Engineer: The target is a PIN family toxin from a Corynebacterium toxin-antitoxin system: MMYLLDANILMSAADSHYPIEVVPGFWREVLELLDSNQARIHRSVYDELVQYRQKWLYGWVKDNIHHAHILDLDKEQLIKLALVTEWVQHERQPPYRQENLSKFLSGADPQIIAAAMSIEAVIVTYEKGTSNPKSRKVKIPDVASHFGVSCMSPIDMFMKCKRVL

The starting binder is a nanobody, numbered sequentially along its chain: QVQLVESGGGLVQAGGSLRLSCAASGFTGSIRVAWWYRQAPGKEREWVAAILWGNGSTWYADSVKGRFTISRDNAKNTVYLQMNSLKPEDTAVYYCNVVIREPGGEDTDYWGQGTQVTVSA

Where does it sit?

Analyst: Mainly along a helical stretch of the target, with binder CDR1 and CDR2 covering L78, L81 and A82, and CDR3 meeting K75 and I79. Every structure and outcome here is computed, and none is measured.

Engineer: Binder R32, in CDR1, rests against target A82. Is any binding benefit predicted from R32Q?

Analyst: Yes, a large one, and this becomes the running best. Q32 only grazes A82, while binder R101 now packs against target L83. A shorter, neutral side chain may let the neighbouring loop settle.

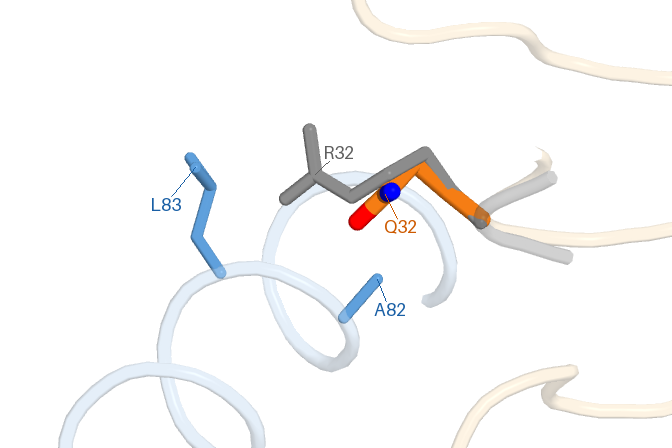
R32Q near target A82 and L83, with the old side chain gray, the new one orange and target residues blue. These views use one predicted model apiece and draw its polar contacts as dashes; the text follows the consensus of the predictions, so the two can differ.

Engineer: Weaker or stronger: the mutant with R101K, changing that CDR3 contact with L83?

Analyst: Much weaker, by prediction. K101 leaves L83 and just brushes target E91. Lysine keeps the charge, so arginine's reach and flat guanidinium group may be what matters.

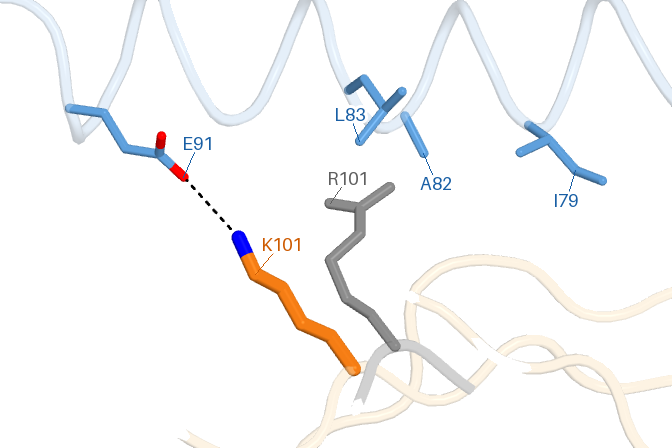
R101K with target I79, A82, L83 and E91.

Engineer: Binder L52 in CDR2 lies on target L81, A82 and T85, and V99 in CDR3 on I79. Is L52R with V99G enhancing, neutral or detrimental?

Analyst: Strongly detrimental in the prediction, with no reliable pose. Putting a charge on a largely nonpolar patch could hurt, as could removing valine's side chain, but the two effects can't be separated.

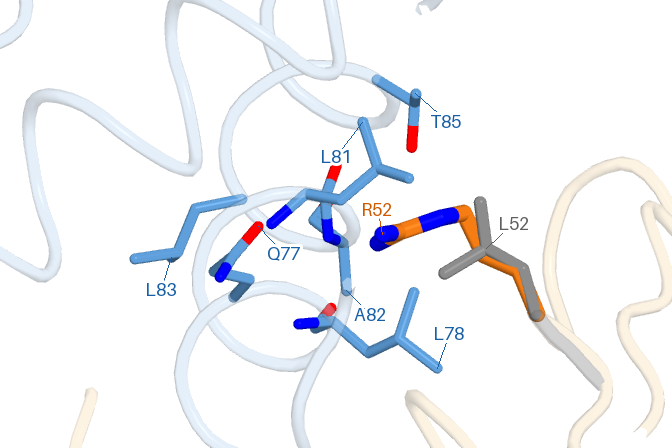
L52R, laid onto the earlier design's pose, with target L78, L81, A82 and T85.

Engineer: In CDR3, R101 touches target L83 and D109 forms a salt bridge with K75. Does R101Q with D109M improve affinity?

Analyst: No, predicted affinity drops sharply, and the binder's placement becomes uncertain. Methionine can't form a salt bridge and glutamine lacks arginine's reach, so either could be responsible.

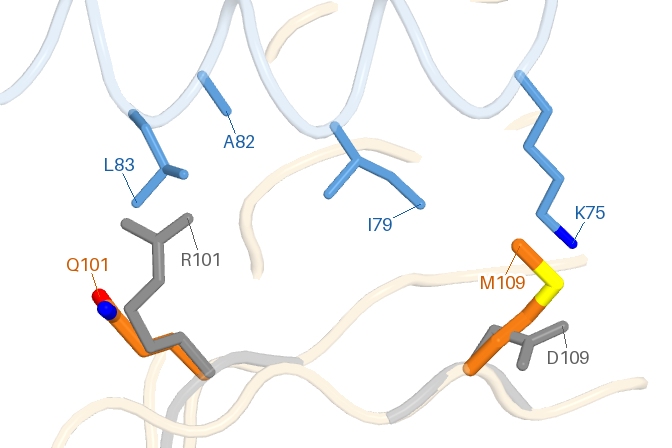
D109M and R101Q, laid onto the earlier design's pose, with target K75, I79 and L83.

Engineer: How does D109Y alone, at that same salt bridge, compare with the running best?

Analyst: It is predicted to fall far short, without a dependable pose. Target K75 probably needs a negative partner nearby, which tyrosine can't supply.

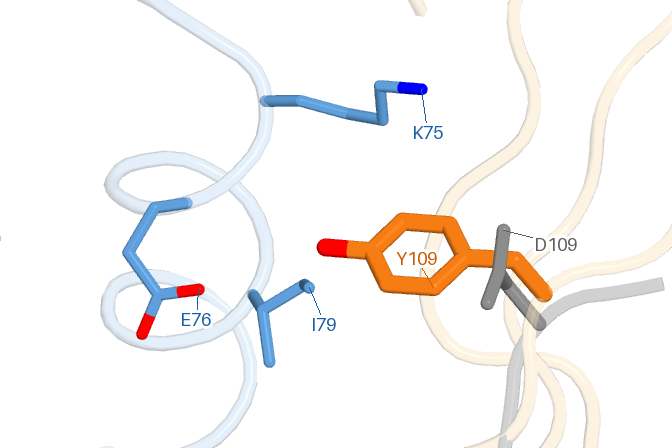
D109Y with target K75, E76 and I79.

Engineer: Binder W35 in CDR1 packs against target K75 and L78. What is the expected affinity change for W35V?

Analyst: None to speak of, so the running best stays. V35 keeps only a light touch on L78, suggesting that the big ring is dispensable.

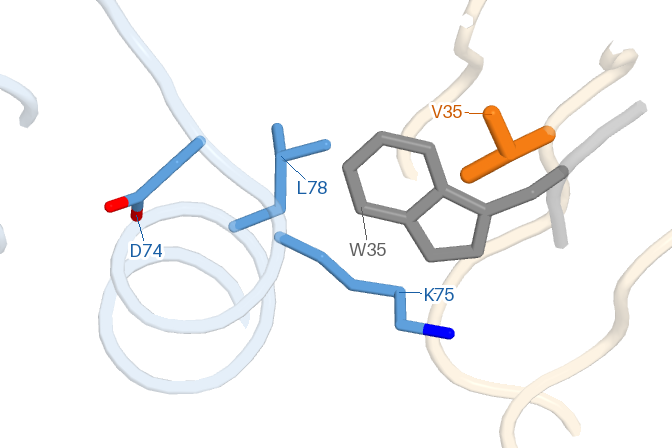
W35V with target D74, K75 and L78.

Engineer: Binder N97 in CDR3 hydrogen-bonds to target K75. Any benefit from N97R?

Analyst: None. It's a serious predicted liability, and no convincing pose emerges. Placing a positive charge beside the lysine is the likely problem.

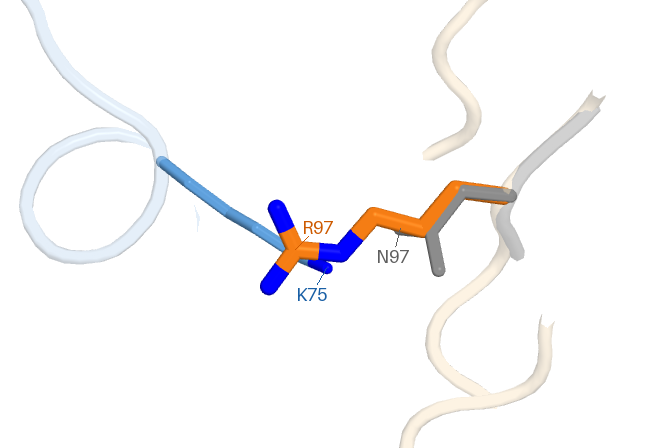
N97R, laid onto the earlier design's pose, with target K75.

Engineer: Binder L52 covers target L81, A82 and T85, D107 in CDR3 grazes I79, and D109 pairs with K75. Weaker or stronger with L52F, D107E and D109E?

Analyst: Far weaker, as modelled, with no trustworthy pose. Each change keeps the chemical class but adds size, so a tight fit may be disrupted. None can be singled out.

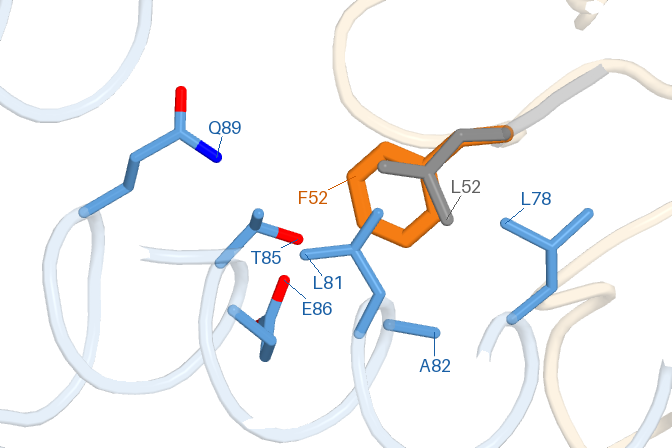
L52F, laid onto the earlier design's pose, with target L78, L81, A82 and T85.

Engineer: Binder S57 in CDR2 has no steady contact with the target. How would you classify S57R?

Analyst: Enhancing, by prediction, and it becomes the running best. R57 hydrogen-bonds to the backbone of target L105, S106 and G107 and packs against S106. Its length apparently brings in a surface that serine can't reach.

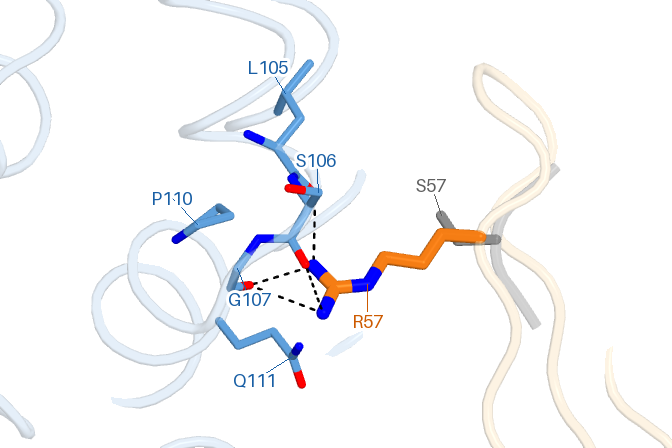
S57R with target L105, S106, G107 and Q111.

Engineer: Besides those R57 contacts, binder W35 now lies on target D74, K75 and L78. W59 in CDR2 covers L73, L78, L81 and Q111, and hydrogen-bonds to Q111. Does combining W35Y, R57Q and W59V improve affinity?

Analyst: No, predicted affinity falls steeply and the pose is unresolved. Shortening both CDR2 side chains may remove too much contact, though W35Y could also contribute.

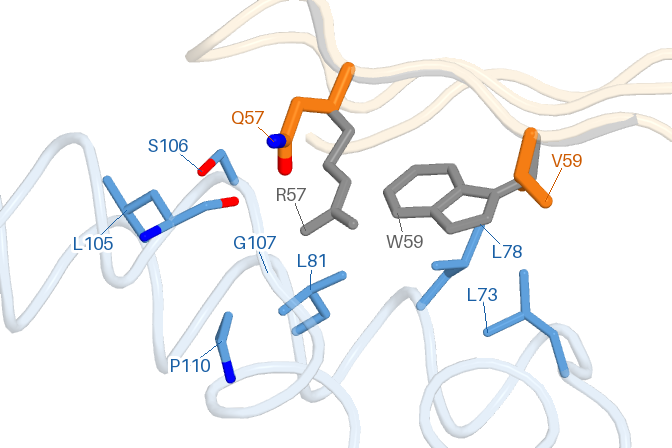
W59V and R57Q, laid onto the earlier design's pose, with target L73, L78, L81 and L105.

Engineer: Binder S30 in CDR1 makes no lasting target contact. How does S30R compare with the running best?

Analyst: It matches it closely in the prediction and isn't kept. R30 forms a salt bridge with target E86, but such a pair may gain little if water competes for both charges.

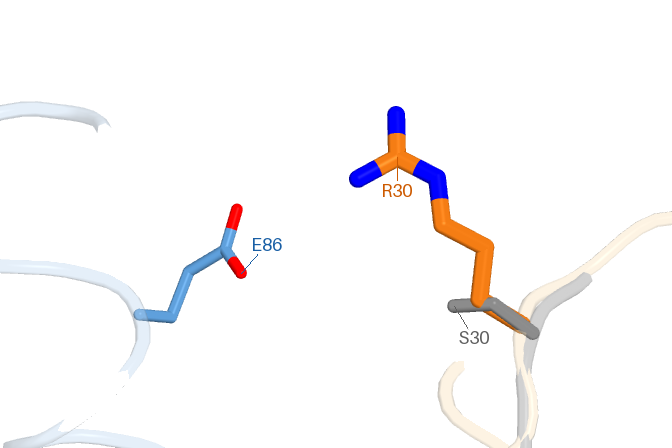
S30R with target E86.

Engineer: Binder T108 in CDR3, like S30, has no steady contact. What is the expected affinity change for S30R with T108S?

Analyst: Essentially none, and neither is carried forward. The bridge to target E86 reappears and S108 stays clear of the target, so trimming a methyl group there seems immaterial.

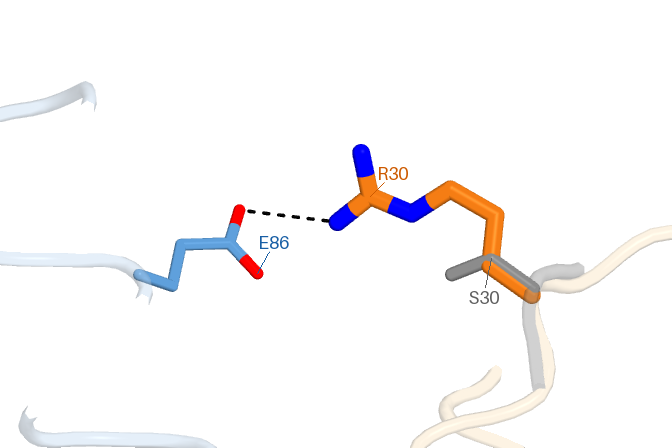
S30R with target E86.

Engineer: Back to binder R101, which rests on target L83. Any benefit from R101H?

Analyst: No, it's predicted to be a major liability. H101 holds no steady contact. Its ring is flat but probably too close to the backbone to reach L83.

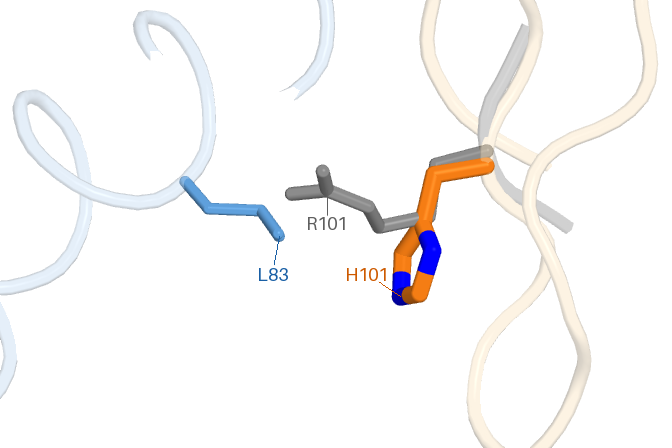
R101H with target L83.

Engineer: Weaker or stronger with R101G, at the same L83 contact?

Analyst: Much weaker, as computed. G101 makes no lasting contact and may also loosen the loop. Lysine, histidine and glycine all lose L83, which points to arginine's particular shape in this pose.

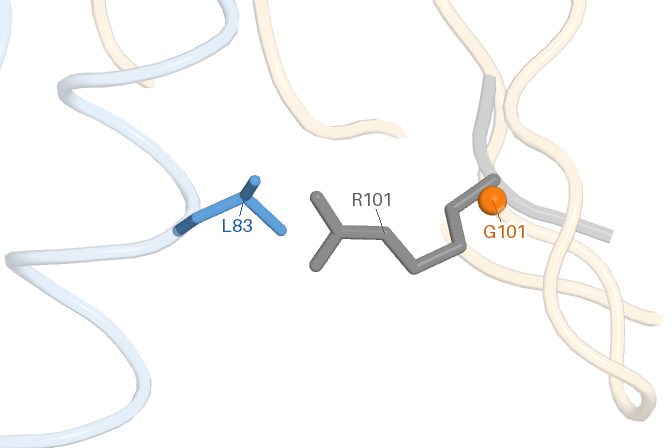
R101G with target L83.

Engineer: Binder N55 in CDR2 lightly touches target T85 and L105. Is N55Q enhancing, neutral or detrimental?

Analyst: Neutral in the prediction, so N55 stays. Q55 hydrogen-bonds to the backbone of L105, and binder D107 packs against target I79. The contacts don't explain why nothing is gained.

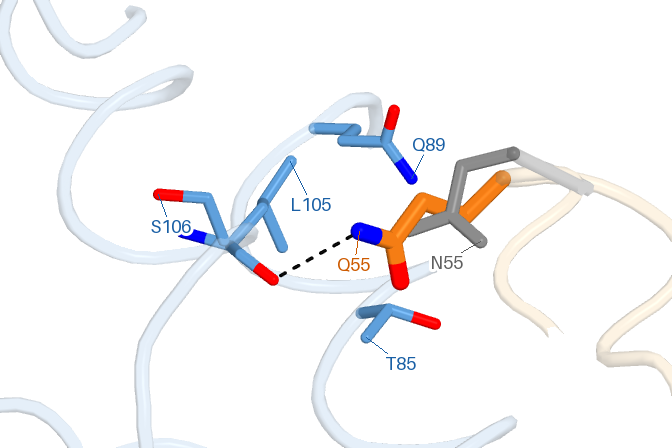
N55Q with target T85, Q89, L105 and S106.

Engineer: Does W35D improve affinity, replacing the ring that lies on target D74, K75 and L78?

Analyst: No, predicted affinity is steady, and the running best stands. D35 forms a salt bridge with K75 while binder D109 loses its own, so one acid seems to stand in for the other. Binder N55 also packs against T85, and D107 against I79.

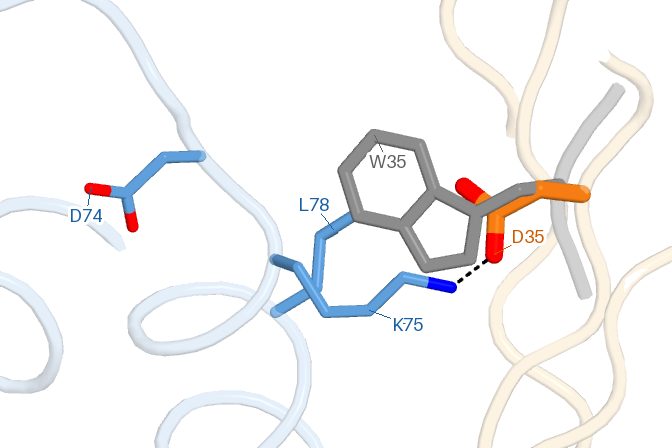
W35D with target D74, K75 and L78.

Engineer: Binder W35 still has those contacts, and R57 holds the target backbone from L105 to G107. How does W35L with R57K compare?

Analyst: It is predicted to outperform the running best and replaces it. L35 packs against target K75 and binder D107 against I79, while K57 gives up the backbone bonds and only skims Q111. The contacts don't account well for the gain, and neither change can take the credit alone.

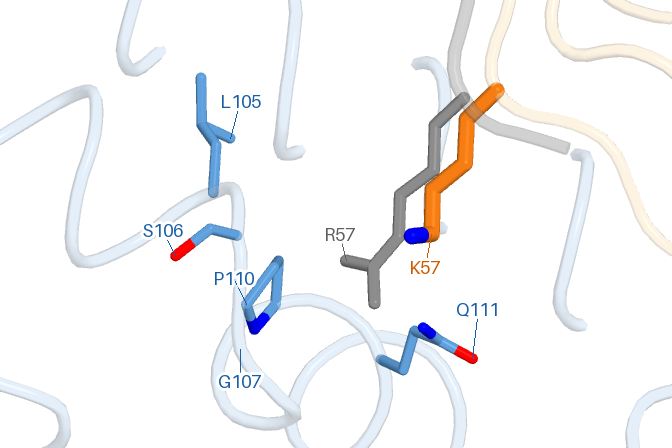
R57K with target L105, S106, G107 and Q111.

Engineer: Now binder K57 skims target Q111, W59 covers L73, L78 and L81, and N97 hydrogen-bonds to K75. What is the expected affinity change for K57Y, W59L and N97W together?

Analyst: An increase, and all three are kept. Y57 lies on target L81, T85 and L105 and hydrogen-bonds to the L105 backbone. L59 meets L81 and Q111, and W97 covers K75 and L78. Broader nonpolar packing may explain the gain, though no change is isolated.

The rest of the interface shifts too. Binder Q32 reaches target I79, N55 hydrogen-bonds to T85, and framework D62 comes near the like charge of D47. Binder L35 leaves K75, V99 leaves I79, and R101 leaves L83.

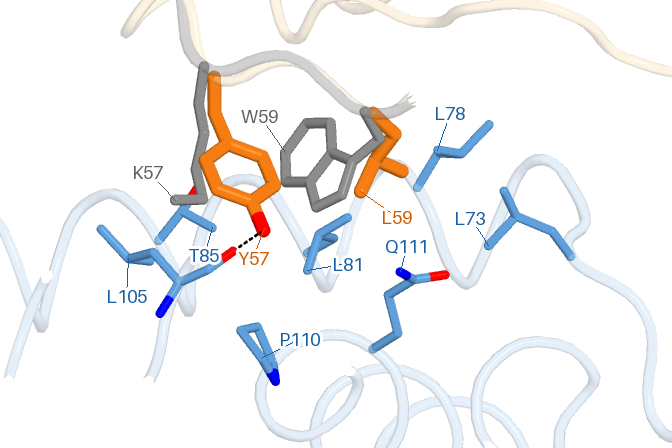
W59L and K57Y, with the old binder laid onto the new pose, near target L78, L81, T85, L105 and Q111.

Engineer: Which design is best overall?

Analyst: That last mutant, carrying R32Q, W35L, S57Y, W59L and N97W. It is predicted to bind far better than the start, with a confidently modelled interface: QVQLVESGGGLVQAGGSLRLSCAASGFTGSIQVALWYRQAPGKEREWVAAILWGNGYTLYADSVKGRFTISRDNAKNTVYLQMNSLKPEDTAVYYCWVVIREPGGEDTDYWGQGTQVTVSA

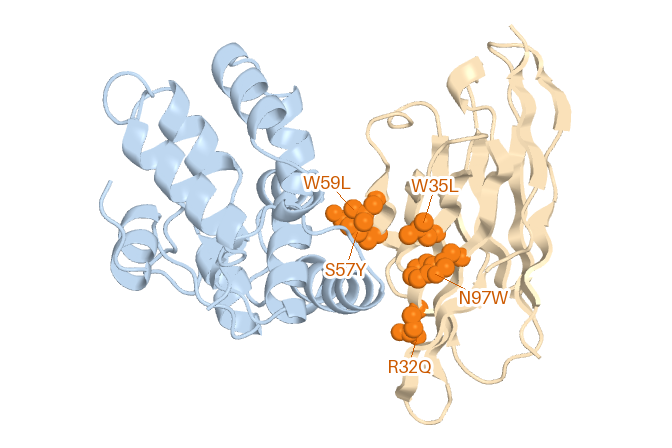
The final complex, with the target pale blue, the binder pale orange and side chains that differ from the start as orange spheres.

Engineer: What does this target want from a binder?

Analyst: The predictions favor nonpolar cover for target L78, L81 and A82, supplied by binder V33, L35, L52, L59 and W97. Target K75 favors a nearby acid, here D109, with W97 and V99 packed alongside and the D107 backbone hydrogen-bonding to it. Binder 57 suits a side chain long enough to reach toward L105 or Q111, tyrosine in the best design, and position 32 does better with glutamine than arginine. Position 35 tolerates varied chemistry.

They disfavor a positive charge at binder 97 and removing the acid at 109 without another partner for K75. R101 is best retained, since every replacement fares badly, although its L83 contact is absent from the final pose. L52 is also safer left alone, though it is only changed in combinations. Added polar contacts from positions 30 and 55 bring no predicted gain.